A tyrosine on a loop of Killer protein, from Gammaproteobacteria, offers a binder two things at once: an aromatic ring to pack against and a backbone to hydrogen-bond with. Beside it lies a helical surface of hydrophobic and charged side chains. The binder here is a nanobody, and residues are numbered sequentially along each chain, not by an antibody scheme.

Target sequence: MIKSWKHKGLQKLFEKGDISGVQAQDAERIRLRLLVIDEALSTDEFRNYPGFRFHPLKGDRKNLFSITVRANWRITFEFTDGDAYILNLEDYH

Starting nanobody: QVQLQESGGGLVQAGGSLRLSCTTSGFTVRPFVISWFRQAPGEEREFVGAINLFSDSTDYADSVKGRFTISRDNAKNTFYLQMNSLKTEDTAVYYCAADVDGTGDYTRPEAYNYWGQGTQVTVSS

The predicted pose of the binder on its target:
Amino acid sequence: MIKSWKHKGLQKLFEKGDISGVQAQDAERIRLRLLVIDEALSTDEFRNYPGFRFHPLKGDRKNLFSITVRANWRITFEFTDGDAYILNLEDYH
Amino acid sequence: QVQLQESGGGLVQAGGSLRLSCTTSGFTVRPFVISWFRQAPGEEREFVGAINLFSDSTDYADSVKGRFTISRDNAKNTFYLQMNSLKTEDTAVYYCAADVDGTGDYTRPEAYNYWGQGTQVTVSS
Repeated sequence: MIKSWKHKGLQKLFEKGDISGVQAQDAERIRLRLLVIDEALSTDEFRNYPGFRFHPLKGDRKNLFSITVRANWRITFEFTDGDAYILNLEDYH
Repeated sequence: QVQLQESGGGLVQAGGSLRLSCTTSGFTVRPFVISWFRQAPGEEREFVGAINLFSDSTDYADSVKGRFTISRDNAKNTFYLQMNSLKTEDTAVYYCAADVDGTGDYTRPEAYNYWGQGTQVTVSS
């Protein structure tokens, strides 16, 4: 389950269907990724989606994982024992 | 390897009914969307309907709303297109397709990774 949020636009989209905090062209793409994150029991499930380009981050952010939305945009999060934390939407370079 | 196989096409009189099947195998993830498209000779593929596998919601092209229904049998890994009140304009090759990328643009053929080979539906007057 998703337990906490860093990005309020993601939270509004997931909890209320409110797209105002994300780009309209990405709203459904993001919503579907949040559904997978909410349902997942392990990080292995994310690797099976080829378009996710799932991977852990490195260095100071090694506690975070990344799933691609579109182009350089990512959803980043912590994941432990089926629960996801501090979900954020980032432009990744 | 992922496979989609349509079946159940044939010749039917206008006003009649037909049920198409799409049997799926080889998926390593749950697809986001399973959809039906159709293509008449000399035309582009046209969206018919879709089912979202995470929400079970369905959507249909305006031309088929109220006449066509998508359903599923998870035990058989099969999706159905029930076509009622058929018209001659429904004559086409019908394709099923699967989206594993989650693009959100489910009415466009470009959104789909996998396609069946199609089944012919011919509606006579």

All the structures are computed, so every effect on binding is a prediction, not a measurement.

That tyrosine is the target's Y49. From the nanobody's CDR1, V29 rests against N48 and Y49, R30 makes a backbone hydrogen bond to Y49 and a salt bridge with E39, and F32 nestles among L32, V36, Y49 and F52. From CDR2, F54 covers the target's L35, V36 and E39. From CDR3, D101 and G102 make backbone hydrogen bonds to the target's R33. Each mutant is built on, and compared with, the best design so far: the current lead.

## Tryptophan at 32

Changing F to W at position 32 gives a mutant that ranks far worse. Phenylalanine fits among the target's L32, V36, Y49 and F52, whereas the tryptophan mutant cannot be placed reliably. The larger ring may not fit this hydrophobic patch.

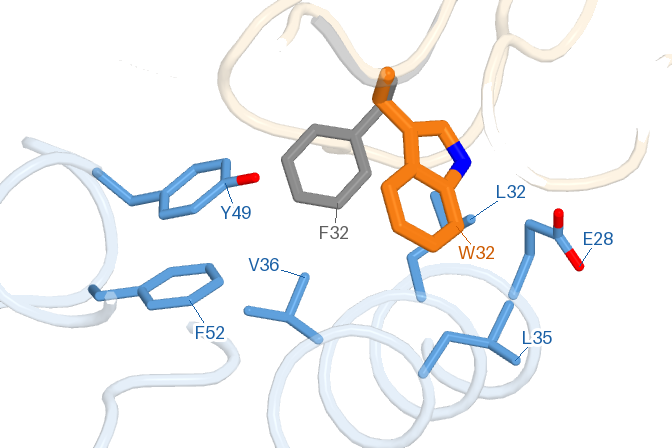
F (gray) to W (orange) at position 32, with the mutant laid onto the earlier design's pose and target residues including L32, V36, Y49 and F52 in blue. Each close-up shows one of several predicted models, with close polar atoms joined by dashes; the description keeps to bonds found in a majority of the models.

## Asparagine at 104

With G to N at position 104, in CDR3, the modelled interface deteriorates. Glycine only grazes the target's E28 and L32, while asparagine leans on E28 and hydrogen-bonds to the backbone of Q25 and R29. However, the binder's G102 loses its bond to target R33, suggesting that the new contacts come at the cost of the loop's shape.

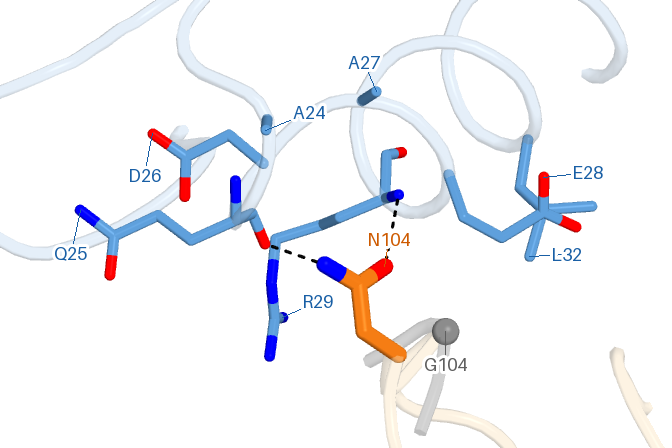
G to N at position 104, with target Q25, E28, R29 and L32.

## Valine at 104

G to V at position 104 ranks far worse. Glycine's faint contact with the target's E28 and L32 gives way to a complex with no dependable arrangement. A branched side chain may restrict a backbone that needs glycine's freedom.

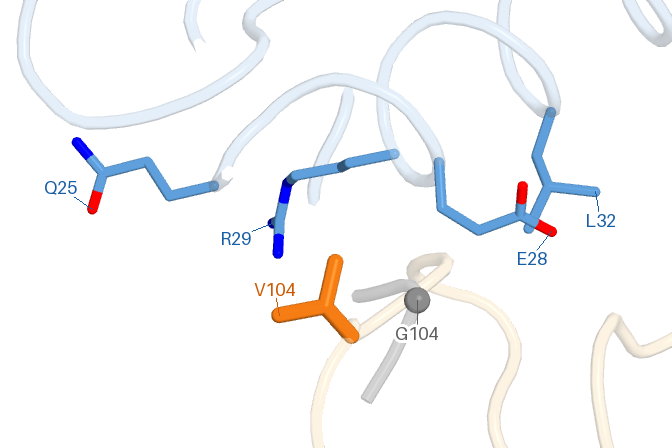
G to V at position 104, near target Q25, E28, R29 and L32.

## Methionine at 100

After V to M at position 100, also in CDR3, the modelled interface improves. Valine hardly reaches the target's Y49, but methionine settles against it, probably thanks to its longer, flexible side chain. The binder's V29 also gains contact with target E45. This mutant becomes the current lead.

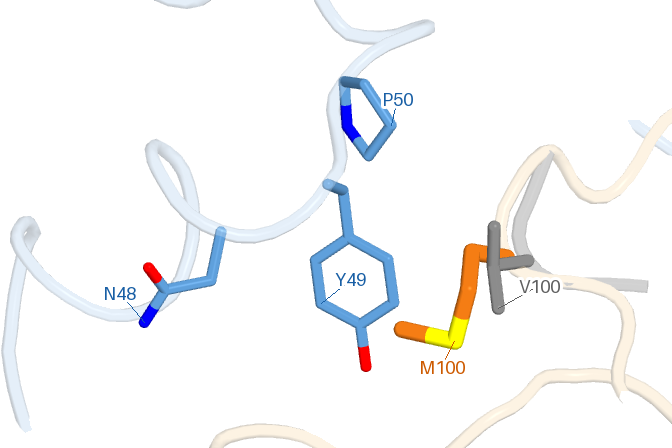
V to M at position 100, beside target N48, Y49 and P50.

## Leucine at 29

The mutation V to L at position 29 ranks far worse. Valine sits against the target's E45, N48 and Y49, and with leucine no trustworthy pose emerges. Leucine is only a carbon larger, which suggests that shape matters closely here.

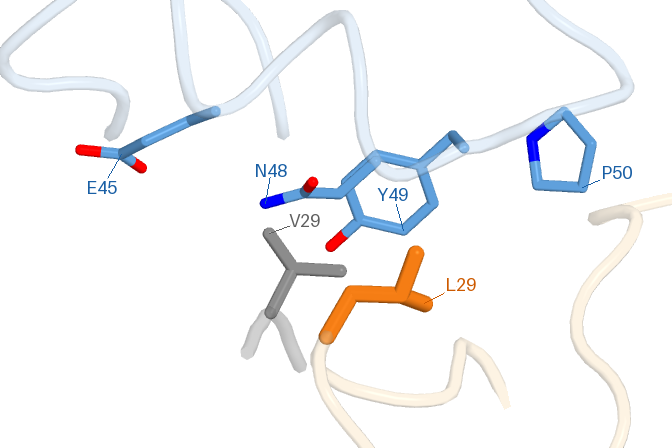
V to L at position 29, with target E45, N48, Y49 and P50.

## Tyrosine at 100

M to Y at position 100 ranks worse. Both side chains lie against the target's Y49, so the contacts do not explain the difference. A rigid ring may adapt less well than methionine.

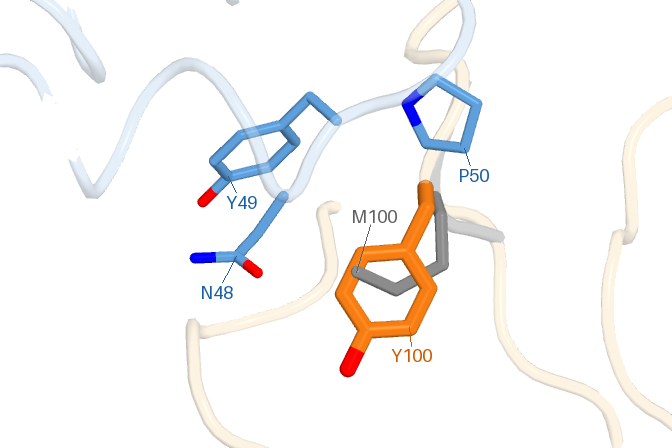
M to Y at position 100, alongside target N48, Y49 and P50.

## Tryptophan at 32, with M100

Repeated on the current lead, F to W at position 32 again ranks far worse. No reliable pose replaces phenylalanine's fit among the target's L32, V36, Y49 and F52. The binder's M100 evidently does not compensate.

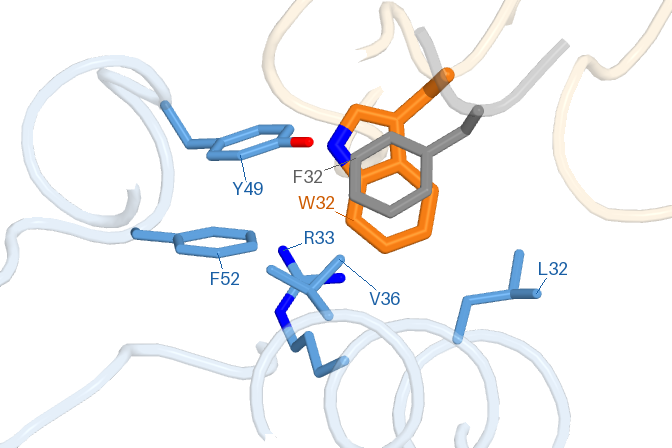
F to W at position 32, with target L32, R33, V36, Y49 and F52.

## Arginine at 32

With F to R at position 32, the modelled interface deteriorates sharply, and the nanobody's placement becomes uncertain. The likely problem is that a charged group replaces an aromatic ring among the target's largely nonpolar L32, V36, Y49 and F52.

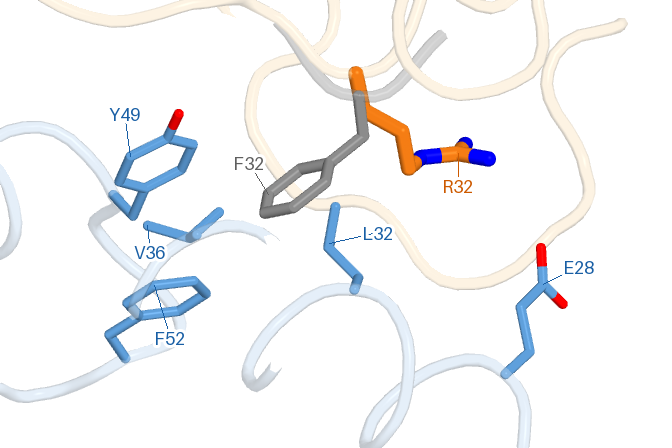
F to R at position 32, among target E28, L32, V36, Y49 and F52.

## Isoleucine at 29

V to I at position 29 ranks far worse. Isoleucine keeps contact with the target's N48 and Y49 but loses E45, and the binder's M100 comes away from Y49. Because binder positions 29 and 100 share that tyrosine, extra bulk at one may displace the other.

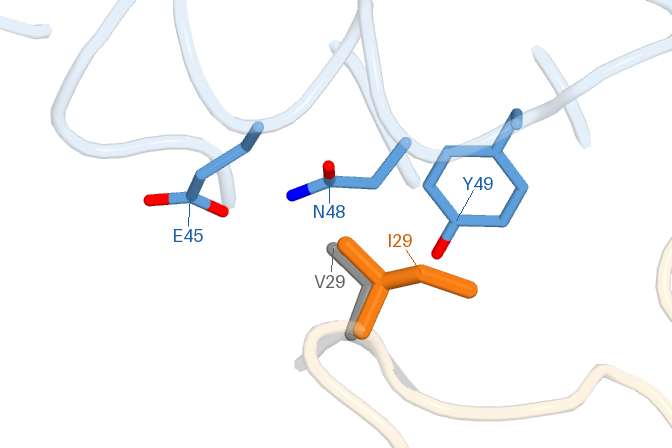
V to I at position 29, next to target E45, N48 and Y49.

## Arginine at 104

The mutant with G to R at position 104 ranks far worse. Arginine presses against the target's E28, which glycine only brushes, but forms no salt bridge. That contact does not account for the drop; losing glycine's flexibility may.

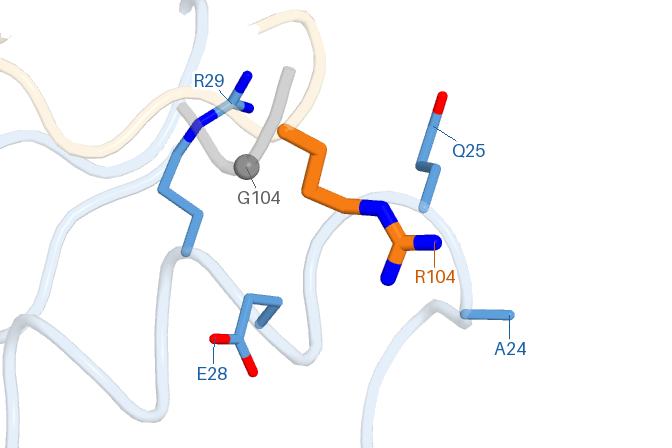
G to R at position 104, with target A24, Q25, E28 and R29.

## Alanine at 101

Changing D to A at position 101 improves the modelled interface. The hydrogen bond to the target's R33 survives, since it uses the binder's backbone, and neighbouring M100 now also reaches target P50. Removing aspartate's charged group may let CDR3 settle closer. The current lead now carries M100 and A101.

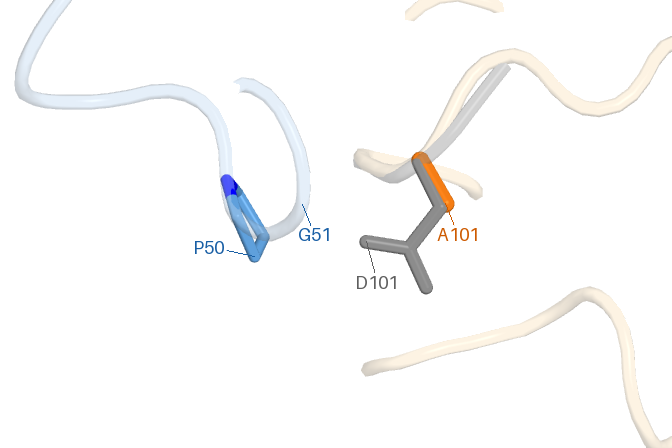
D to A at position 101, with target P50 and G51.

## Threonine at 100

M to T at position 100 ranks far worse. Methionine packs against the target's Y49 and P50, while threonine, apparently too short, only skims them. The losses spread: binder V29 parts from target E45, and binder T103 gives up a contact with target R29.

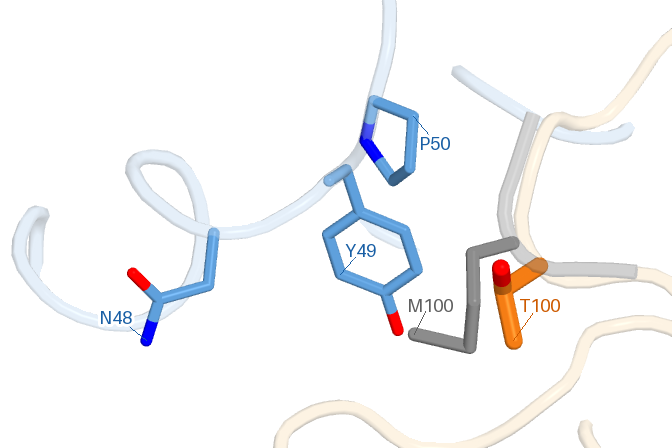
M to T at position 100, near target N48, Y49 and P50.

## Tryptophan at 29

After V to W at position 29, the modelled interface deteriorates greatly. Tryptophan hydrogen-bonds to the backbone of the target's N48 and spreads across N48, Y49 and P50, leaving E45. Meanwhile, binder M100 loses both Y49 and P50, and binder A101 loses its bond to target R33. The big ring seems to win its contacts by pushing CDR3 aside.

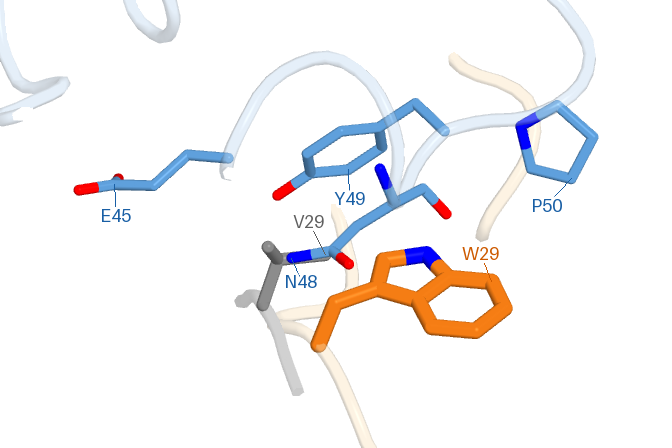
V to W at position 29, beside target E45, N48, Y49 and P50.

## Valine at 32

F to V at position 32 ranks far worse and yields no convincing pose. Valine is hydrophobic, but probably too small to span the target's L32, V36, Y49 and F52 as phenylalanine does.

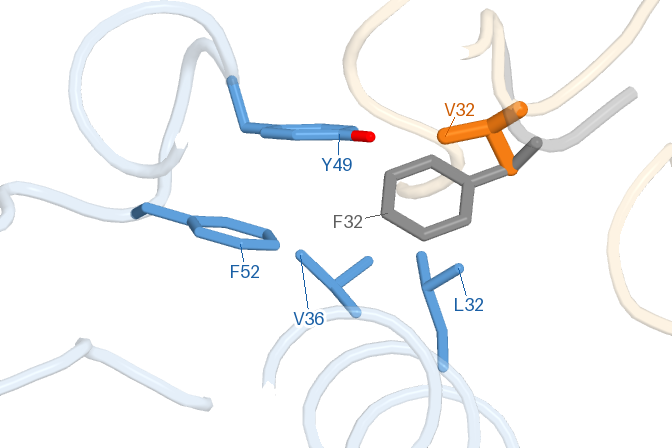
F to V at position 32, with target L32, V36, Y49 and F52.

## Lysine at 52

With N to K at position 52, in CDR2, the design ranks better. Asparagine makes only glancing contact with the target's E28, R31 and L32, and lysine has no consistent partner, so the contacts leave the gain unexplained. Longer-range attraction to acidic target residues is one possibility. K52 joins the current lead.

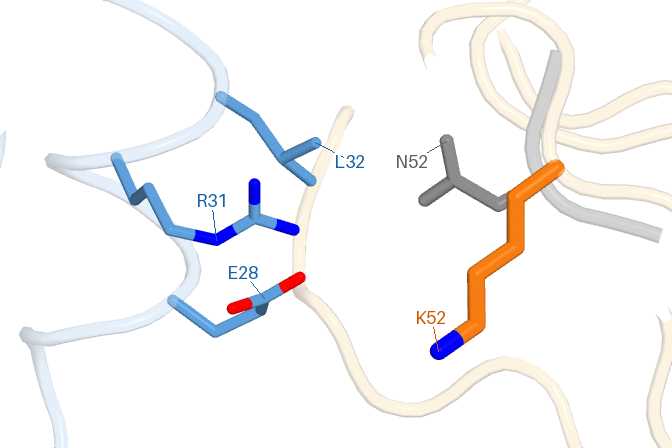
N to K at position 52, with target E28, R31 and L32.

## Leucine at 29, with K52 and A101

On this background, V to L at position 29 still ranks far worse. This time leucine meets the same target residues as valine: E45, N48 and Y49. The contacts offer no explanation, though a subtler mismatch in shape is plausible.

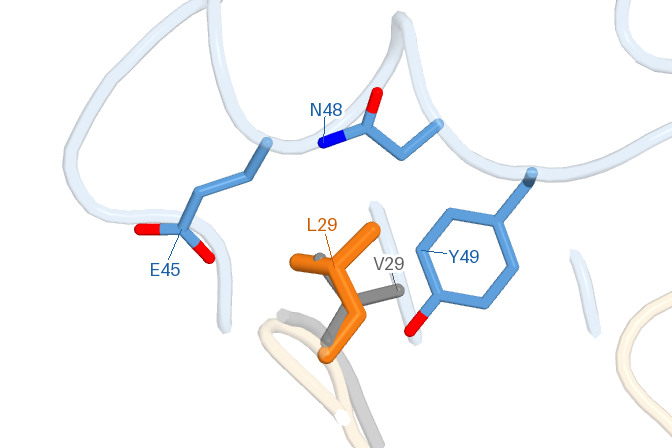
V to L at position 29, alongside target E45, N48 and Y49.

## The resulting design

The best design combines N to K at position 52, V to M at position 100 and D to A at position 101. It ranks far better than the starting nanobody, and its interface is predicted with confidence.

Final nanobody: QVQLQESGGGLVQAGGSLRLSCTTSGFTVRPFVISWFRQAPGEEREFVGAIKLFSDSTDYADSVKGRFTISRDNAKNTFYLQMNSLKTEDTAVYYCAADMAGTGDYTRPEAYNYWGQGTQVTVSS

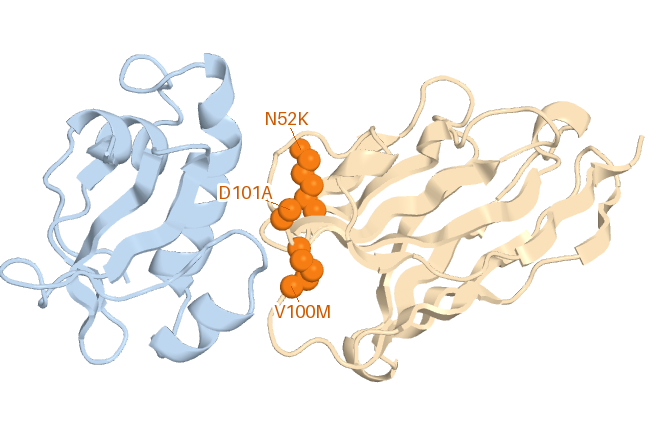
The whole final complex, with the target in pale blue, the binder in pale orange and side chains that differ from the start as orange spheres.

## What this target wants

The predictions favor a binder that surrounds the target's Y49 and covers the hydrophobic surface beside it. In CDR1, that means phenylalanine at position 32, where larger, smaller and charged replacements all rank far worse, and a compact valine at 29. At position 100 in CDR3, they favor a long, flexible, nonpolar methionine that reaches the target's Y49 and P50.

Further along CDR3, small residues fare best: A101 and G102 bond through their backbones to target R33, and glycine outranks every replacement tried at 104. Lysine is preferred to asparagine at binder position 52, without a steady contact. The modelled interface also includes binder R30's salt bridge to target E39, binder F54 on target L35, V36 and E39, and binder T103 on target R29, although no mutant tests these positions or G102.

The predictions argue against added bulk at binder position 29, a short side chain or aromatic ring at 100, and new contacts that come at the expense of the packing on the target's Y49 or the hydrogen bonds to its R33.